The target is a glyoxalase/bleomycin resistance/dioxygenase family protein from Actinomycetota.

Target sequence: MTATEAPTIVTGVDFVSVPTQDIERAVAFYGATLGLRRSMYRPDRNFAEFETGTVTLSVLDPERMGVGSFQRNANHVALQVEDVAAARAELEARGVTFMGDIFDTGVCHMAFFADPDGNALMLHHRYAPRVPEG

Starting binder: GDEERRRRAQAVLAELRKVNPQAANIVADFVRMREEAGDPADARDVYSFGMFLGSMDHLEDQGREFARRVAAQ

Here is the predicted structure of the unmutated complex.
């Protein structure tokens, strides 16, 4: 009988955070423009949550919450879509400006953009199957 | 100042364009959008984004050449 792998300590990611300087503007973007379901909105606390289907996206105003200075996220959050070209076209129709052309890595498509606070985002879809390690 | 920051950012972008024009178009739009937002990108921002794009599997050689060209500046 072979030994099973030890349980992992980390079992998932519950949320990722994006900072904002204007909670109402950010809520309009993630809710209306991106179409994410809002699961929490506390404008009195400068905080909102949106569901992506796998991970909660937390939006907060660090300066109004007193937890720090605003600093945009420079590392792209990859938002999963079924078809990058179709999703890009829909978001462009809703006023989103994308950076350059759809980028093809050989295994996925990426389309780069930013939210109103300049937080880095991308649309992402892997079209190649993952090859098992080894 | 601002003019020197822009000059240095554009120099890094020019090196990226010589190696990977598609990535350079992405980064050029990034620089423009940051300027329009009043939060201008500097040379480090341009280099970091260019290196991220050059970290993809089939682009690894281009990413190494980009890094070499920037270091030679």
């Amino acid at each position: 009988m072979t030994a099973t792998e030890a349980p992992t300590i980390v079992t998932g990611v519950d949320f990722v955070s994006v900072p904002t300087q204007d909670i109402e503007r950010a809520v309009a973007f993630y809710g209306a423009t991106l179409g994410l379901r809002r699961s929490m909105y506390r404008p009195d606390r400068n905080f909102a949550e949106f569901e992506t289907g796998t991970v909660t996206l937390s939006v907060l105003d660090p300066e109004r919450m007193g937890v720090g200075s605003f600093q945009r996220n420079a590392n792209h959050v990859a938002l999963q879509v079924e078809d990058v070209a179709a999703a890009r076209a829909e978001l462009e129709a809703r006023g989103v400006t994308f950076m350059g052309d759809i980028f093809d890595t050989g295994v996925c498509h990426m389309a780069f953009f930013a939210d109103p606070d300049g937080n880095a985002l991308m649309l992402h879809h892997r079209y190649a199957p993952r090859v098992p390690e080894g | 100042g601002d003019e020197e920051r822009r000059r240095r950012a554009q120099a890094v972008l020019a090196e990226l364009r010589k190696v990977n024009p598609q990535a350079a178009n992405i980064v050029a739009d990034f620089v423009r959008m940051r300027e329009e937002a009043g939060d201008p990108a500097d040379a480090r921002d341009v280099y970091s984004f260019g290196m991220f794009l050059g970290s993809m599997d089939h682009l690894e050689d281009q990413g190494r050449e980009f890094a070499r060209r920037v270091a030679a500046q």

All structures here are computed rather than measured, as are all effects, which rest on how a model rates the interface.

What happens when the binder takes F52Q and G54F together, both in helix 3?

Prediction: The modelled interface improves, and this mutant becomes the current lead. F52 lay against the target's F112 and M122, whereas Q52 hydrogen-bonds to its N75, H76 and the backbone of A74. Position 54 has no lasting target contact before or after. Since the substitutions come together, neither can take the credit.

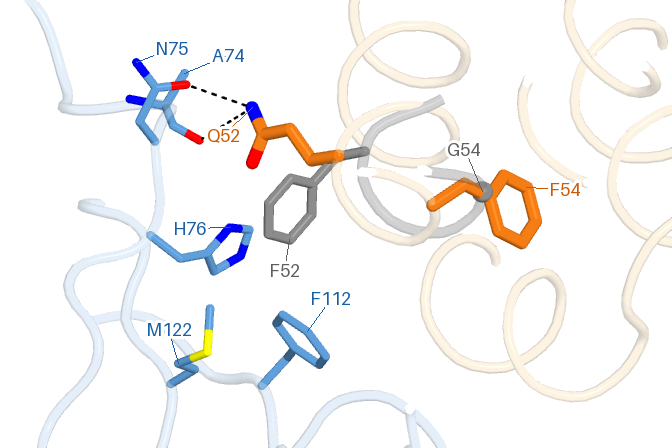
F52Q and G54F near target A74, N75, H76, F112 and M122, with old side chains gray, new ones orange and target residues blue. These views use one predicted model apiece and draw its polar contacts as dashes; the text follows the consensus of the predictions, so the two can differ.

How does D29E, in helix 2, compare with the current lead?

Prediction: It scores far below. Both side chains touch the target's M99, but only aspartate hydrogen-bonds to the backbone of target G100. The extra methylene probably carries the carboxylate out of position.

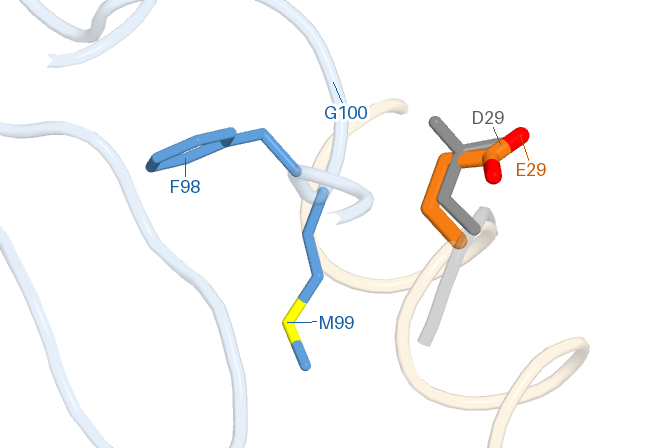
D29E with target F98, M99 and G100.

What about a larger ring next door, with F30W?

Prediction: The modelled interaction gets weaker. W30 still rests on the target's M99, but binder M33 leaves target T97, binder F49 leaves M99, and binder Q52 loses its bond to target N75. The bulkier ring may unsettle the surrounding fit.

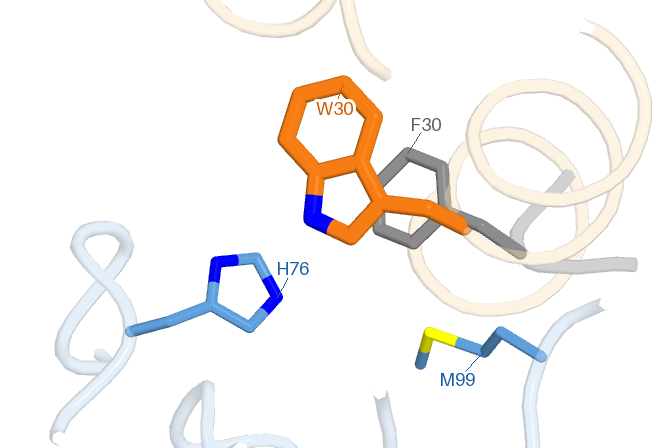
F30W with target H76 and M99.

Suppose the same position takes a branched aliphatic side chain, F30I?

Prediction: The mutant is much less likely to bind, by the model. It cannot be placed reliably on the target, so no new contacts can be read. Covering the target's M99 may take an aromatic face.

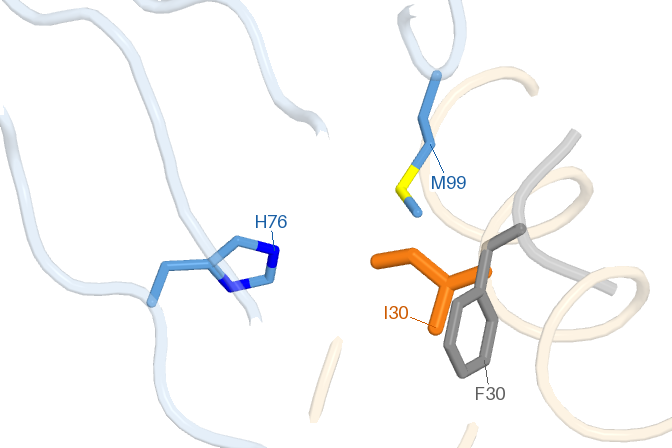
F30I with target H76 and M99.

What does Q52L do in helix 3?

Prediction: The modelled interface is essentially unchanged, and the current lead keeps Q52. Leucine gives up the hydrogen bonds to the target's A74, N75 and H76 and only grazes its H76 and F112, while binder M56 gains contact with target V107. Those bonds therefore seem dispensable.

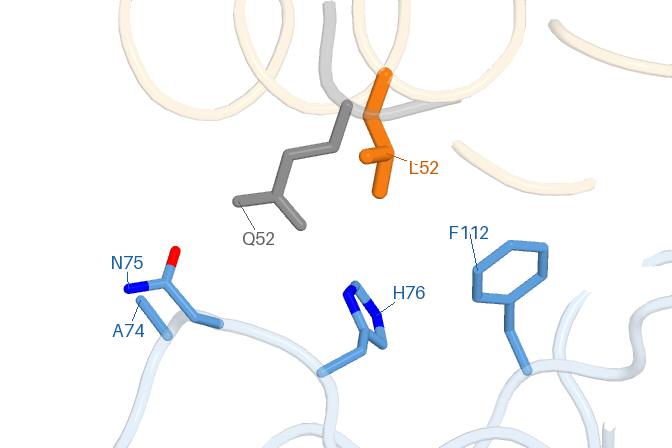
Q52L with target A74, N75, H76 and F112.

How does D39P, in the loop after helix 2, fare?

Prediction: It is computed to be unfavorable. A salt bridge with the target's R72 becomes simple packing, and binder Q52 loses its bond to target H76. Losing the charge pair is a plausible cause, though proline also constrains the loop.

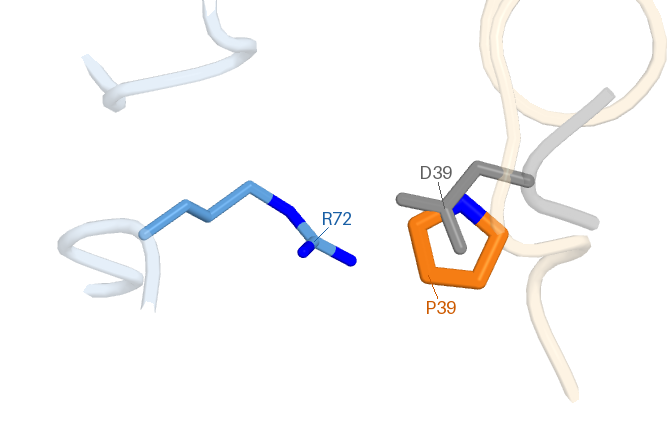
D39P with target R72.

What follows from F49W, in helix 3?

Prediction: The modelled interface deteriorates sharply. F49 nestles against the target's H76, M99 and F112, but with tryptophan the model finds no dependable arrangement. The double ring may be too large for that space.

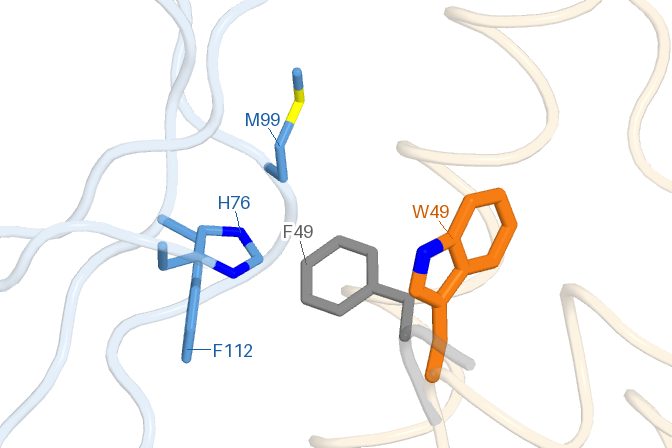
F49W with target H76, M99 and F112.

Back in helix 2, what is the effect of F30V?

Prediction: This mutant scores far below the current lead. As with isoleucine, its position on the target is uncertain. Both are β-branched, which suits helices poorly, and neither offers a ring to the target's M99.

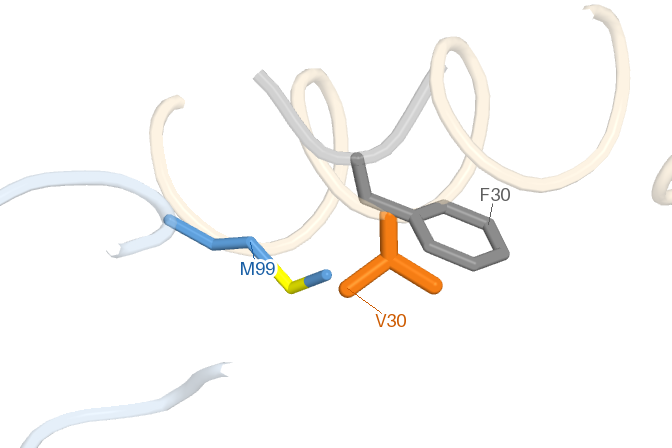
F30V with target M99.

And a small side chain at position 49, with F49V?

Prediction: The modelled interaction gets much weaker, with no trustworthy complex to inspect. Valine probably cannot span the target's H76, M99 and F112. Taken with tryptophan, this suggests a site matched to phenylalanine's size and shape.

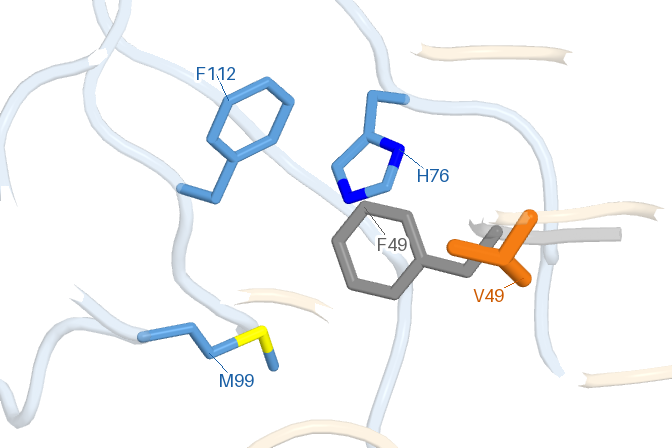
F49V with target H76, M99 and F112.

What if helix 2 carries I26H?

Prediction: The substitution is computed to be highly unfavorable. I26 sits against the target's M99, G100, F103 and F112, whereas the histidine mutant has no credible placement. A flat, polar ring is probably ill suited to this largely hydrophobic patch.

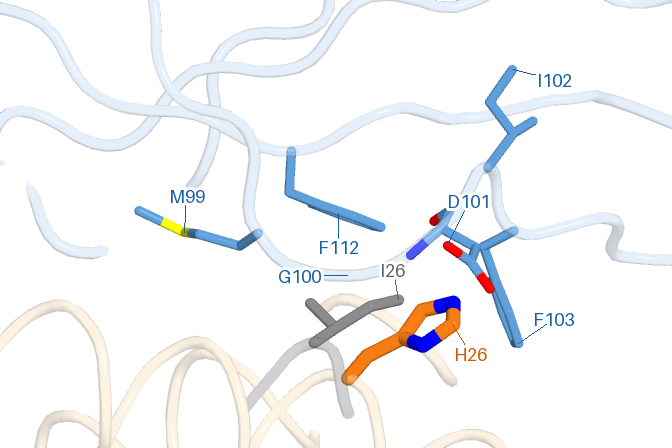
I26H with target M99, G100, F103 and F112.

Does swapping isomers in helix 3, with L53I, make a difference?

Prediction: The modelled interface improves, and I53 is carried into the current lead. Both residues lie against the target's F103 and F112, so the contacts do not explain the gain. The shifted branch may fit those rings more closely.

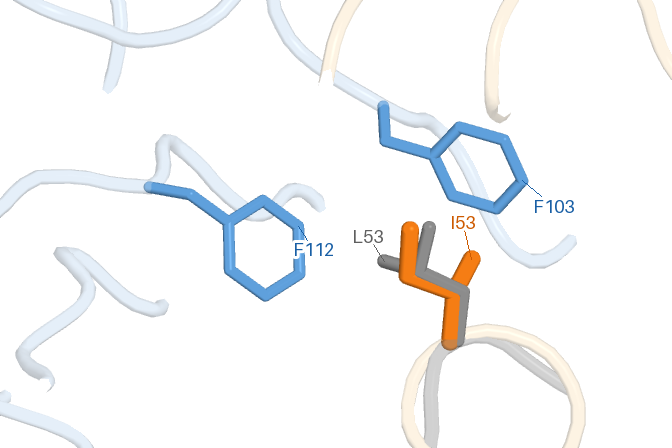
L53I with target F103 and F112.

What about the reverse swap in helix 2, I26L?

Prediction: The mutant is far less likely to bind, by the model. L26 still reaches the target's M99, F103 and F112 and also touches G100, but binder I53 loses F112 and binder M56 loses target T105. Together with histidine, this suggests that position 26 needs isoleucine's shape as well as its hydrophobicity.

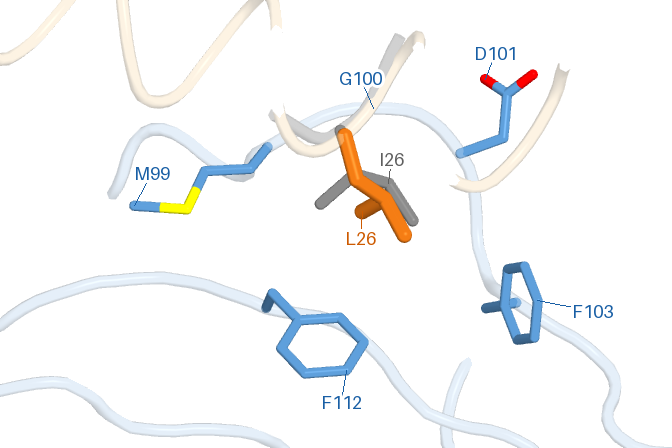
I26L with target M99, G100, F103 and F112.

How do F30Y and R34K, both in helix 2, act together?

Prediction: The modelled interaction gets weaker. Y30 stays on the target's M99 and adds a hydrogen bond to its R72, while K34, like the arginine it replaces, holds a positive charge near R72. Binder Q22 also gains a bond to the backbone of target I102. The added bonds do not explain the decline, and neither substitution can be singled out.

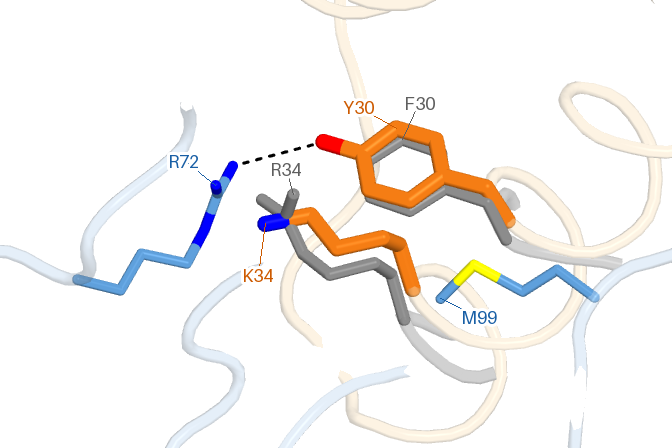
F30Y and R34K with target R72 and M99.

What if position 29 keeps its length but drops its charge, with D29N?

Prediction: It scores below the current lead. Like glutamate, asparagine keeps contact with the target's M99 and loses the bond to the G100 backbone. That bond appears to need both aspartate's short reach and its charged oxygens.

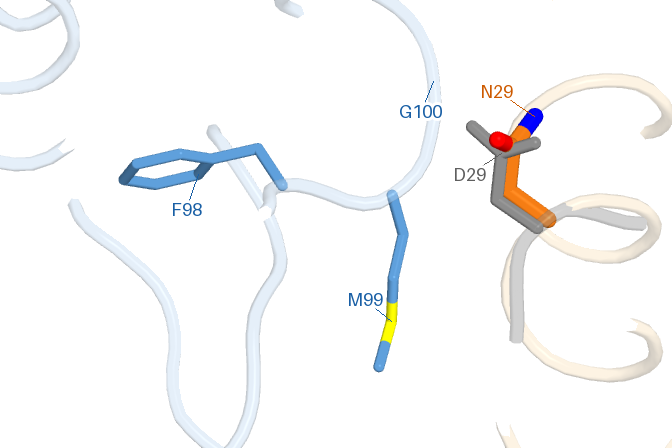
D29N with target F98, M99 and G100.

How does F49W fare now that its neighbor is I53?

Prediction: Again the modelled interface deteriorates sharply. W49 abandons the target's H76, M99 and F112 and merely brushes its A74. Binder F30 picks up contact with H76, apparently without compensating. This fits the idea that tryptophan is too large for the site.

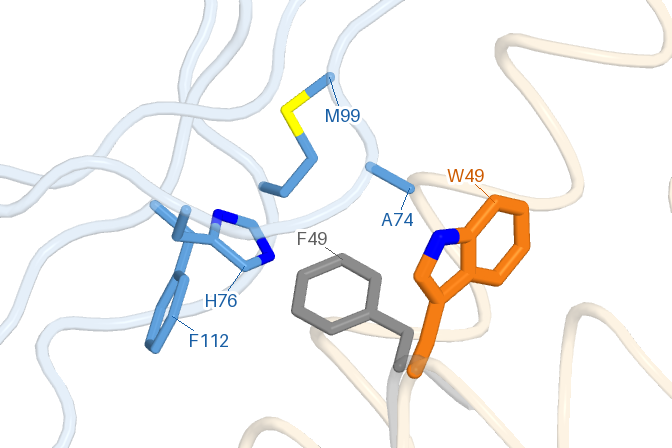
F49W with target A74, H76, M99 and F112.

What does M56E do in the loop after helix 3?

Prediction: It is computed to be favorable, and E56 joins the current lead. Methionine touched the target's T105 and M110; glutamate keeps T105 and trades M110 for V107 and C108. Binder Q52 also settles against target H76. No salt bridge appears, so the gain may reflect a better fit along the target's loop.

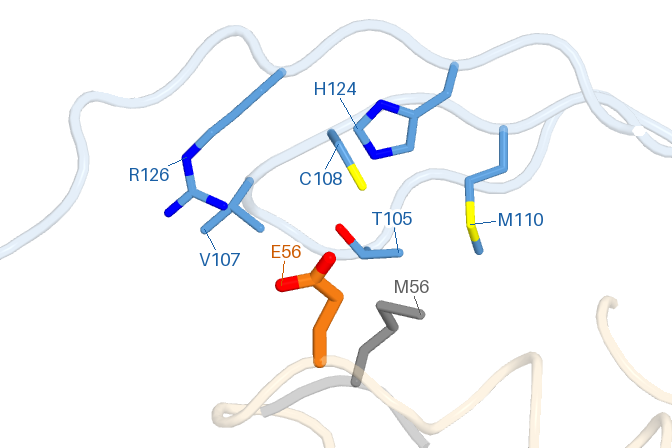
M56E with target T105, V107, C108, M110, H124 and R126.

Further along the binder's loop, what comes of L59A?

Prediction: The modelled interaction gets weaker. L59 covers the target's F103 and T105, while alanine makes no sustained contact. New hydrogen bonds form from binder Q52 to target A74 and N75, and from binder E56 to target H124, but they seem not to offset the lost packing.

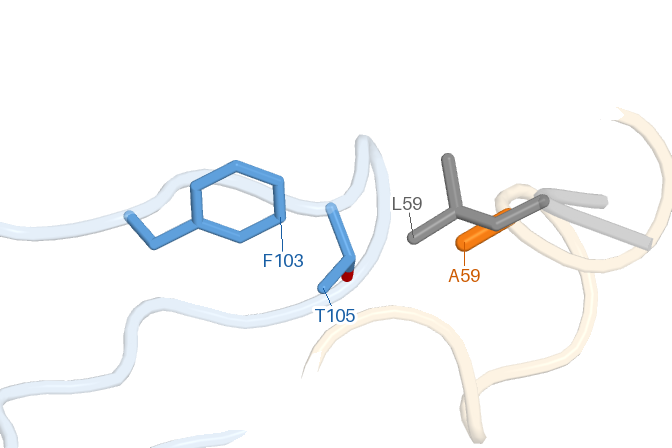
L59A with target F103 and T105.

The best design overall carries F52Q, L53I, G54F and M56E. It scores far above the starting binder, and its predicted interface is confident.

Final binder: GDEERRRRAQAVLAELRKVNPQAANIVADFVRMREEAGDPADARDVYSFGMQIFSEDHLEDQGREFARRVAAQ

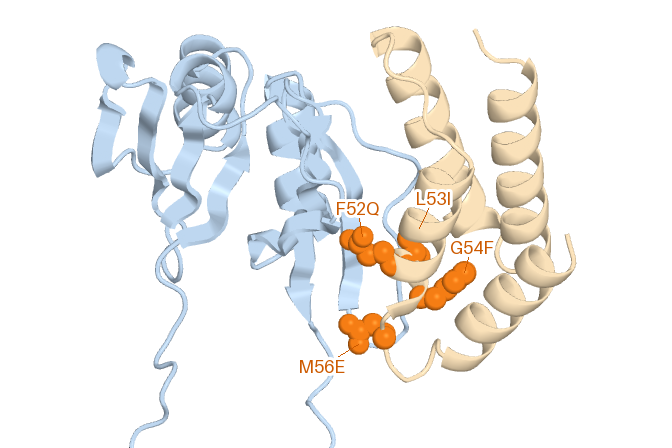
The final complex, with the target pale blue, the binder pale orange and side chains that differ from the start as orange spheres.

So what does this target want? The predictions favor closely fitted hydrophobic side chains over its M99, F103 and F112: on the binder, isoleucine at 26 and 53, phenylalanine at 30 and 49, and leucine at 59. Around that core they favor binder D29 for the backbone of target G100, binder D39 for target R72, and binder E56 beside target T105, V107 and C108. Binder position 52 accepts glutamine or leucine, and the separate contribution of binder F54 is unknown.

The predictions argue against enlarging or shrinking the rings at 30 and 49, reshaping 26, trimming 59, or giving up either aspartate. Even conservative substitutions can be costly in the model, and extra hydrogen bonds are no assurance of a better interface.